Reshaping a minibinder against methenyltetrahydrofolate cyclohydrolase

The starting design is a 67-residue helical minibinder that lays its second and third helices against a mostly helical face of its target, methenyltetrahydrofolate cyclohydrolase from Halobacteroidaceae.

Target sequence: MIEEEKIGKFLDDFASDKHTPGGGSAAALSGALGAASTCMVASLTVGKDDYADVKEKMEELIADTTELKDDYLELVDKDMEVFNDFMEALKLPKETEEEKEKRAEALKEASIEATEVPFAMAKKSLEVLKQALIAAKKGNIQAVSDAGVGAIEAWAALEAAELNVNINLASMNNEEYVAKKRQEMKELKEEAKELKEEVLEITNEKIG

Starting binder sequence: DDDDDDAQEEVEDLAERIAQRAEEGEMDEDEAEEALDELLEAIERNGANISQQMFQLAIMLANMVLQ

The predicted pose of the binder on its target:
Amino acid sequence: MIEEEKIGKFLDDFASDKHTPGGGSAAALSGALGAASTCMVASLTVGKDDYADVKEKMEELIADTTELKDDYLELVDKDMEVFNDFMEALKLPKETEEEKEKRAEALKEASIEATEVPFAMAKKSLEVLKQALIAAKKGNIQAVSDAGVGAIEAWAALEAAELNVNINLASMNNEEYVAKKRQEMKELKEEAKELKEEVLEITNEKIG
Amino acid sequence: DDDDDDAQEEVEDLAERIAQRAEEGEMDEDEAEEALDELLEAIERNGANISQQMFQLAIMLANMVLQ
């Protein structure tokens, strides 16, 4: 479980020649930091008398960003499971036509899953950006820079995840799935870019 | 300097040769299947760690097989 691992050990392994943790884990941890930074804004807001009128909204933001943070950590484990699932599919028997068909189905499912995990990270990054916008607009002005940091980290997570999606799509011989996923990523990234820019504009304006 | 290092290098060299063939457009579906079998057998025989590059190669070859 990634959430129980010491940060120093994770970084040592990531910097090494080991196959895990890989780039997908780094993307997910960036996203988790983005969610946590955004959550911190809400946490520093909810107990302040001056912000009593946004208390309920900040409580929702804490709940939503906590879920997003936990989802990213779960996606780290899922990315490692995809690797194992793919290797097991490769080992399936292939002597009879029935065996070949089952193996082909397993490989196809594992290949799609290998793409869907980093795509899920990108989708979560868009949601973090939406939460960061709320934090920047309505949160404690003394913590507004942390909303900006949250947006930067979520954007970095999205771009890293996109690279992992693109690597998998480039090797795939499934034109319909590839075209659909490329369009979904494009639309996701366009919306996320606008949100990131708005959060940073608000943040910088409020810092002065 | 031990047997594990030599075994790992052997599998990595094999993966590099397979990747080169695939990159040069020298593989059809049957050849991709044979390359996958060869890579998996070498990994298993040598107890090798699978690098990120080997994993991406295996995904690419599997997708060629799935045509």

Binder helix 3 runs from target Phe83 and Phe86 toward Ser111, Ser171 and Leu107. Helix 2 covers target Leu90 and forms salt bridges with Lys94 and Arg103. Every structure and binding outcome here is a model's prediction, with nothing measured.

The first design combines Ile50→Lys, Ile59→Tyr and Ala62→Leu. Ile50, in the loop before helix 3, rests on target Phe83 and Met87, while the other two meet Phe86 from helix 3. Predicted binding is weaker, and the start remains the current lead. The model cannot place this binder reliably. A charge against a greasy patch may hurt, but so may crowding around target Phe86.

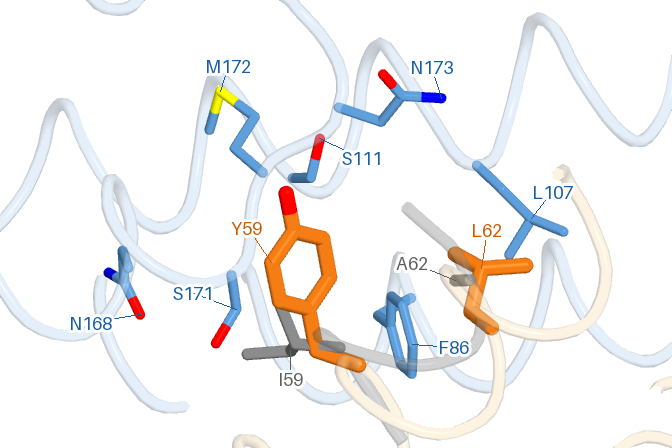
Ile59→Tyr and Ala62→Leu near target Phe86, Leu107 and Ser111, with old side chains gray, new ones orange and target residues blue. The close-ups each come from a single predicted structure, whose polar contacts are dashed; the text goes by what most predictions agree on, which may be fewer bonds.

Next comes Ile59→Phe alone, replacing a side chain that leans only on target Phe86. Predicted binding is much stronger, and this becomes the current lead. Phe59 keeps that contact and also reaches target Ser111, Asn168, Ser171 and Met172. The ring probably fills a hollow that the shorter, branched isoleucine leaves partly empty.

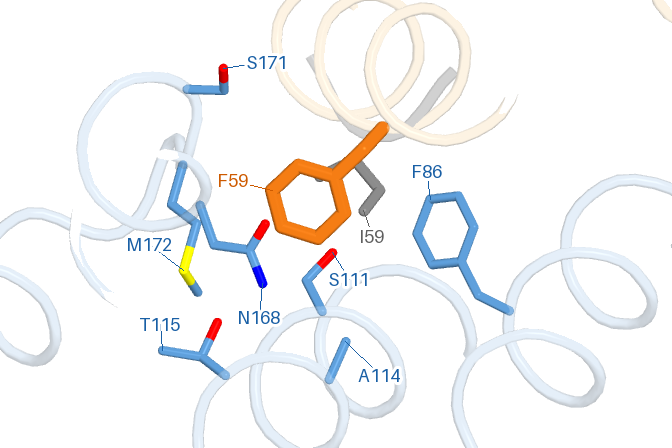
Ile59→Phe among target Phe86, Ser111, Asn168, Ser171 and Met172.

Gln52→His, Phe55→Trp and Phe59→Val all fall in helix 3. Gln52 grazes target His19 and Gly22, Phe55 lies against Phe83 and Phe86, and Phe59 occupies the hollow. By the model, this design is far less likely to bind. No dependable pose emerges. Valine plausibly underfills the hollow, though the bulky tryptophan could contribute.

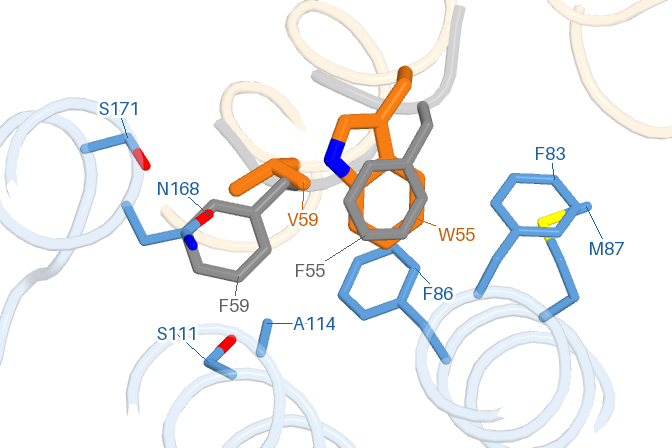
Phe59→Val and Phe55→Trp beside target Phe83, Phe86 and Asn168.

Glu12→Leu alters a helix 1 position with no lasting target contact. Predicted binding is about the same, so the change is dropped. The leucine only brushes target Asp17, presumably burying too little surface to matter.

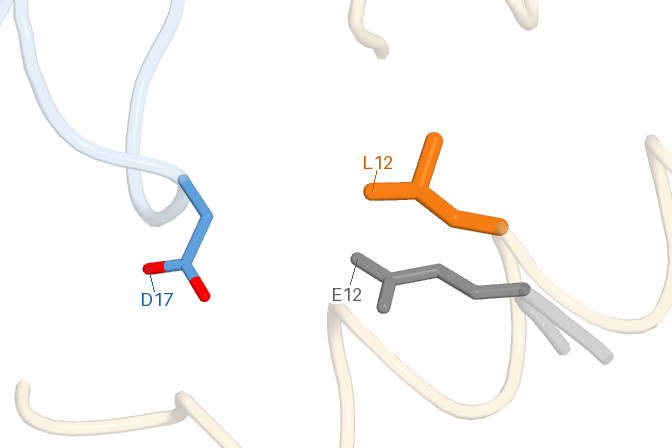
Glu12→Leu near target Asp17.

Gln52→Arg lengthens the side chain that skims target His19 and Gly22. The model finds this about as likely to bind, and glutamine stays. Arginine settles against target Pro21 and Gly23, so extra contact with this loop does not automatically bring a gain.

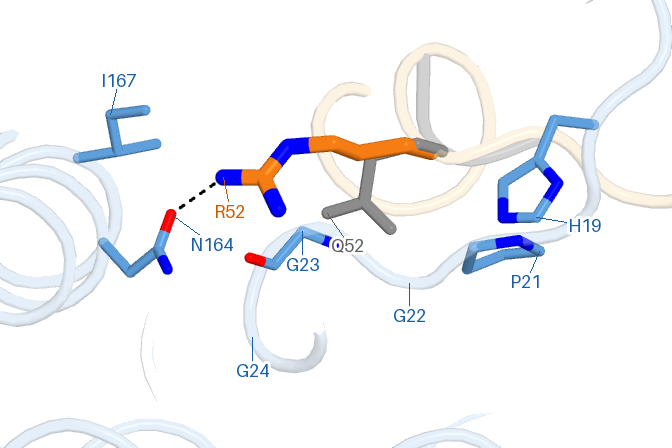
Gln52→Arg alongside target His19, Pro21, Gly22 and Gly23.

Another design makes Leu40→Gly, Phe55→Leu and Ala58→Val. Leu40 in helix 2 touches target Leu90, Phe55 covers Phe83 and Phe86, and Ala58 hardly reaches Phe86 and Leu90. Predicted binding weakens. Leu55 still meets both target rings and Val58 contacts them along with Met87, but Gly40 gives up Leu90, and binder Gln56 and Met60 lose target Ile167 and Ser171. Glycine may loosen helix 2, or the repacking may shift helix 3.

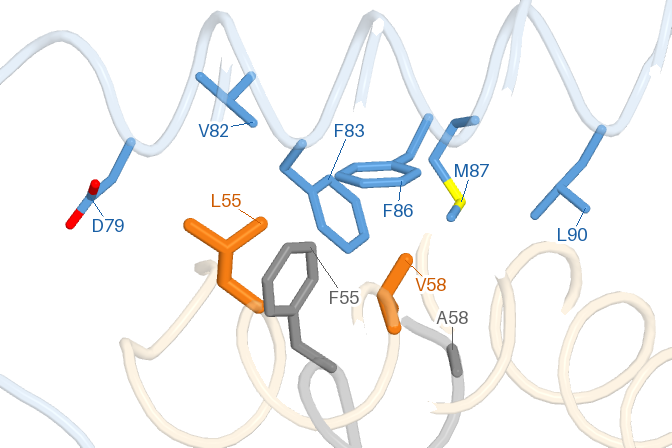
Phe55→Leu and Ala58→Val with target Asp79, Phe83, Phe86 and Met87.

Phe59→Leu puts an aliphatic side chain where the ring spans from target Phe86 to Met172. The result is much weaker predicted binding. Leucine retains target Phe86, Ser111 and Asn168 but misses Ser171 and Met172, and binder Asn63 loses its hydrogen bond to target Ser111. Hydrophobicity alone seems insufficient without the ring's reach and flat shape.

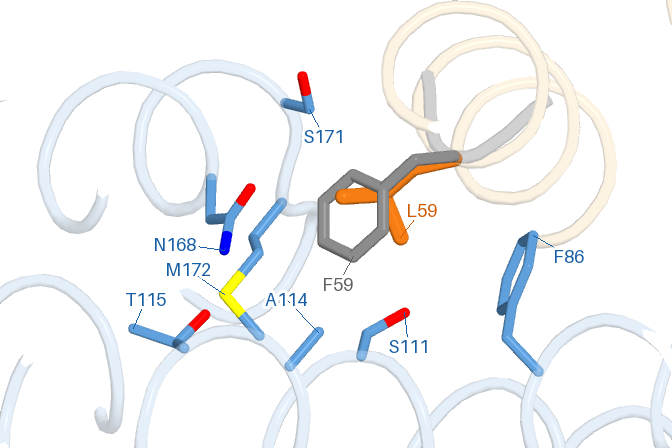
Phe59→Leu among target Phe86, Ser111, Ser171 and Met172.

Glu33→Lys, Leu40→Trp and Ser51→Gly come together. Glu33 in helix 2 pairs with target Lys94 and Arg103, Leu40 sits on Leu90, and the loop residue Ser51 lightly touches target His19. This binder is far less likely to bind, by the model, and its placement is uncertain. Charge repulsion, an oversized ring and a floppier loop are all possible causes.

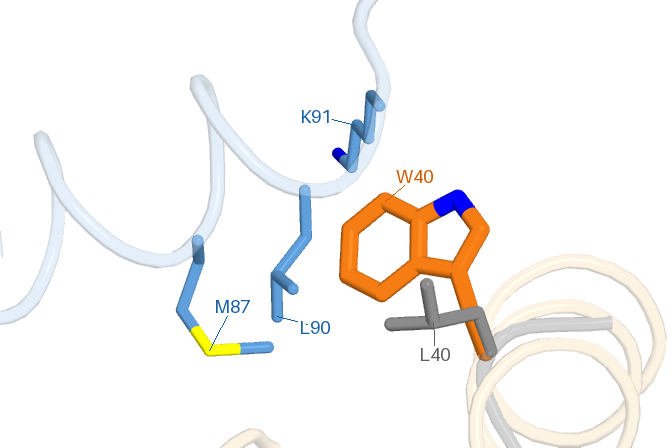
Leu40→Trp, laid onto the earlier design's pose, near target Met87, Leu90 and Lys91.

Glu33→Pro changes only that partner of target Lys94 and Arg103. Predicted binding is essentially unchanged, and the current lead stands. Proline makes no steady target contact, which suggests these salt bridges contribute little, as is common for ion pairs exposed to water.

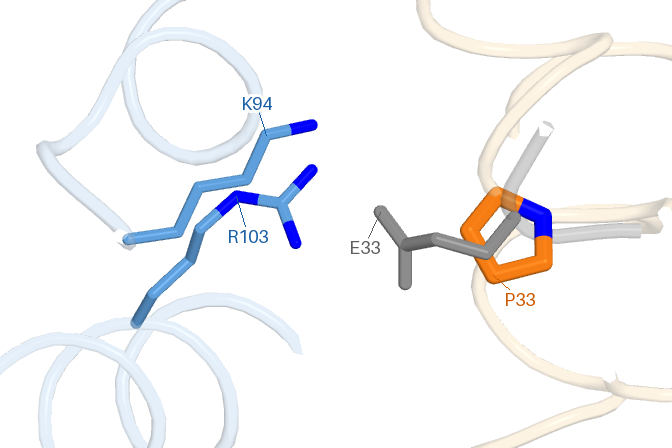
Glu33→Pro opposite target Lys94 and Arg103.

Leu36→Phe, Ser51→Trp and Gln56→Arg replace residues that respectively rest on target Leu90, graze His19 and lie against Ile167. Predicted binding comes out far weaker. Without a trustworthy pose, contacts cannot explain it, although all three side chains grow and crowding is a reasonable guess.

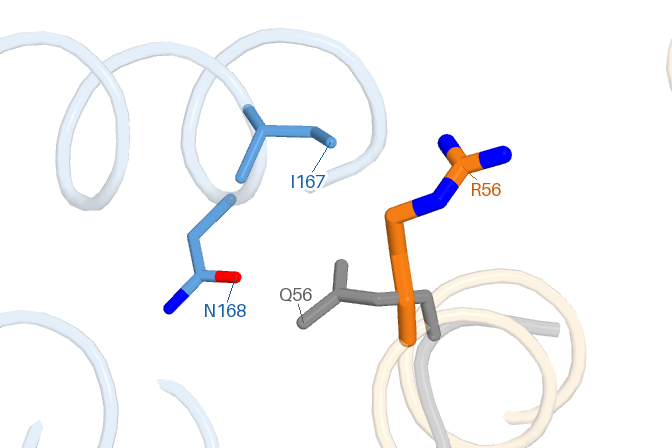
Gln56→Arg beside target Ile167 and Asn168.

The next design carries Gln52→Glu, Asn63→Gln and Leu66→Ile along helix 3. Gln52 skims target His19, Asn63 hydrogen-bonds to Ser111 and the Asn173 backbone, and Leu66 contacts Ala104, Leu107 and Lys108. Predicted binding is stronger, and all three changes join Phe59 in the current lead. Glu52 hydrogen-bonds to target His19, Gln63 preserves the Ser111 bond, and Ile66 keeps Leu107 and Lys108. Binder Asn49 and Phe55 also pick up target Lys18 and His19, respectively. A closer fit to that loop may be the reason, but no single change can take the credit.

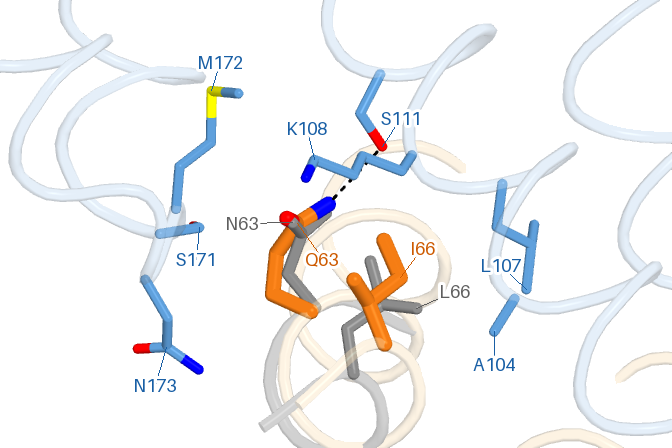
Asn63→Gln and Leu66→Ile with target Leu107, Lys108, Ser111 and Asn173.

Asp37→Ala, Glu52→Leu and Phe59→Val act on a salt bridge to target Lys94, the hydrogen bond to His19 and the ring in the hollow. The model rates this design much less likely to bind and offers no reliable pose. Valine again looks too short, though two polar partners disappear at the same time.

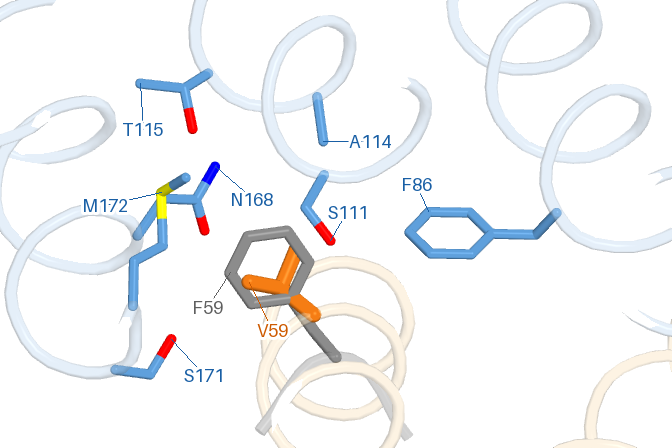
Phe59→Val among target Phe86, Ser111, Asn168 and Met172.

The same positions, facing target Lys94, His19 and the hollow, then receive Asp37→Glu, Glu52→Gln and Phe59→Gln. Predicted binding is far weaker. Glu37 keeps the salt bridge, while Gln52 only brushes target His19. Gln59 touches target Phe86 and hydrogen-bonds to Asn168, but loses Ser111, Ser171 and Met172. That polar bond probably cannot repay the lost packing.

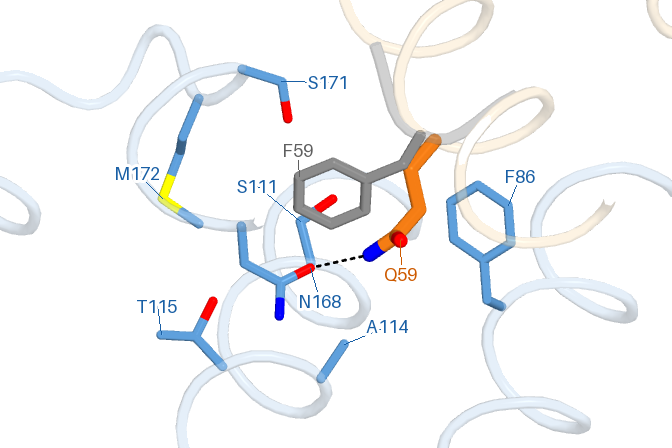
Phe59→Gln near target Phe86, Asn168 and Ser171.

Gln8→Glu, Phe59→Asn and Gln63→Arg follow. Gln8 in helix 1 just reaches target Asp17, Phe59 fills the hollow, and Gln63 bonds to Ser111 beside it. By the model, binding becomes far less likely, with no settled pose. A small polar residue at 59 is a likely culprit, though Glu8 could also repel target Asp17 and arginine may fit poorly.

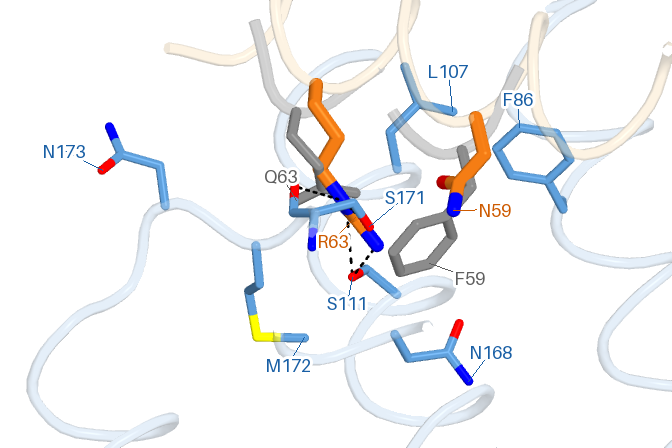
Gln63→Arg and Phe59→Asn with target Phe86, Ser111, Ser171 and Asn173.

Glu52→Ser shortens the hydrogen-bonding partner of target His19. Predicted binding holds level, and glutamate is retained. Serine bonds to the same histidine, so a negative charge appears unnecessary here.

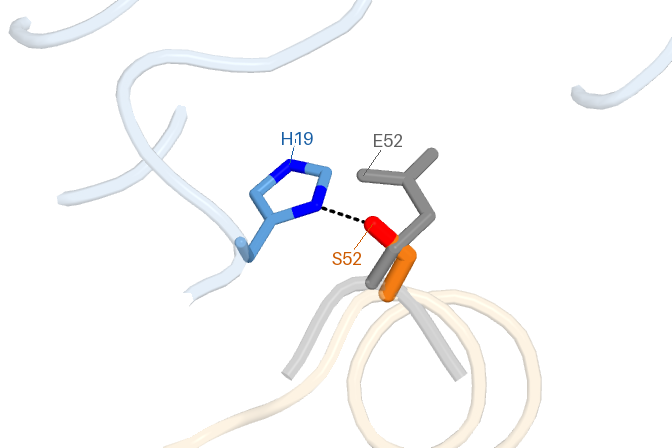
Glu52→Ser beside target His19.

Ser51→Thr, Phe55→Gln and Phe59→Asp are tried together. Ser51 skirts target Asp17, Lys18 and His19, Phe55 contacts target His19, Phe83, Phe86 and Met87, and Phe59 sits in the hollow. Predicted binding is much weaker, and the model cannot position the binder with confidence. Losing both rings probably strips the interface of its nonpolar core, and burying aspartate is generally costly.

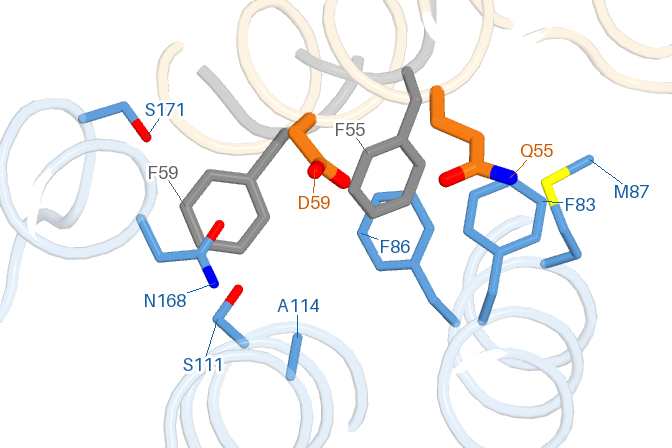
Phe59→Asp and Phe55→Gln near target Phe83, Phe86 and Asn168.

Another combination is Asn49→Leu, Ser51→Gln and Ala62→Tyr. Asn49 rests on target Lys18, Ser51 skirts the same loop, and Ala62 tucks against Phe86 and Leu107. The design is less likely to bind, by the model. Gln51 bonds to the target Lys18 backbone and Tyr62 adds Leu90, but Leu49 loses contact and binder Ile50 loses its backbone hydrogen bond to target His19. The loop changes may disturb that pairing, or tyrosine may wedge the helix outward.

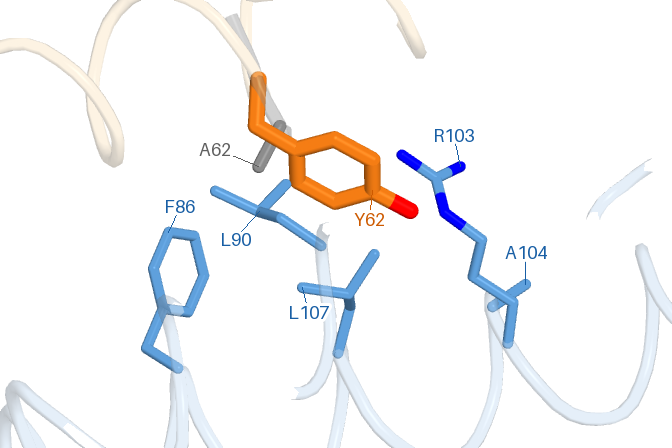
Ala62→Tyr with target Phe86, Leu90 and Leu107.

Ala35→Gly, Phe55→Tyr and Ala58→Met involve a helix 2 residue with no steady target contact, the ring over target His19, Phe83, Phe86 and Met87, and an alanine that hardly reaches Phe86 and Leu90. Predicted binding strengthens, making this the current lead. Gly35 stays out of the interface, Tyr55 keeps all its partners except target Met87, and Met58 now lies against Met87 and Leu90. Flexible methionine plausibly fills spare room there, although its effect is not isolated.

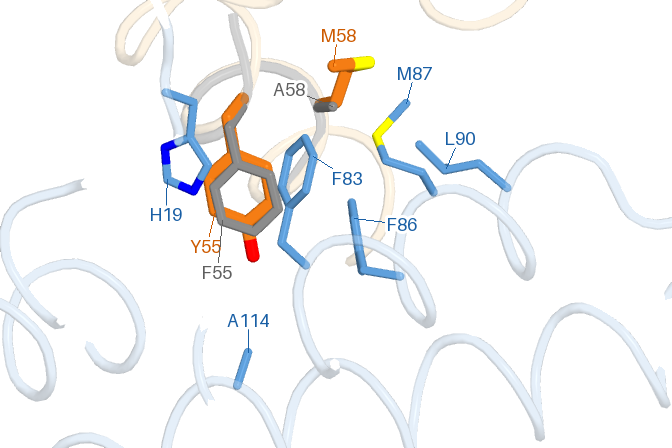
Phe55→Tyr and Ala58→Met with target His19, Phe83, Phe86, Met87 and Leu90.

That design is the best overall, with a confidently modelled interface and far stronger predicted binding than the start. It carries Ala35→Gly, Gln52→Glu, Phe55→Tyr, Ala58→Met, Ile59→Phe, Asn63→Gln and Leu66→Ile.

Final binder sequence: DDDDDDAQEEVEDLAERIAQRAEEGEMDEDEAEEGLDELLEAIERNGANISEQMYQLMFMLAQMVIQ

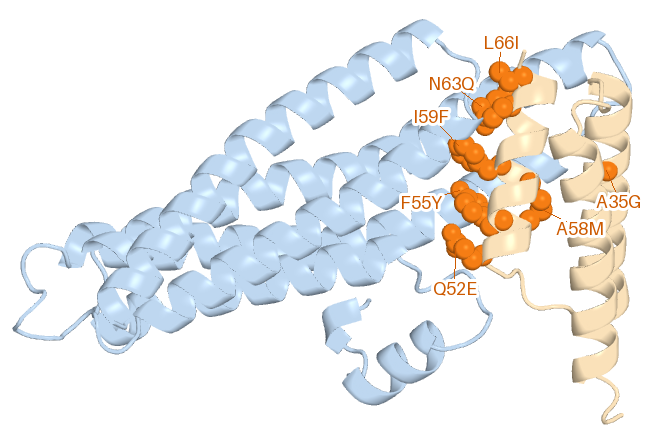
The whole final complex, with the target pale blue, the binder pale orange and side chains that differ from the start as orange spheres.

Above all, the predictions favor phenylalanine at binder position 59, reaching from target Phe86 to Ser171 and Met172. Isoleucine and leucine do far worse in direct comparisons. On the softer evidence of combined changes, they favor phenylalanine or tyrosine at 55, methionine at 58 against target Met87 and Leu90, a small residue at 62, and aliphatic side chains at 50 and 66. Around that core, they favor an amide at 63 bonding to target Ser111 and a hydrogen-bonding partner for target His19 at 52, either glutamate or serine.

The main things to avoid are smaller or polar residues at 59 and, more tentatively, added bulk at 62 or loop changes that break the backbone pairing with target His19. Removing the salt bridges at binder position 33 or adding contacts at the rim makes little predicted difference by itself.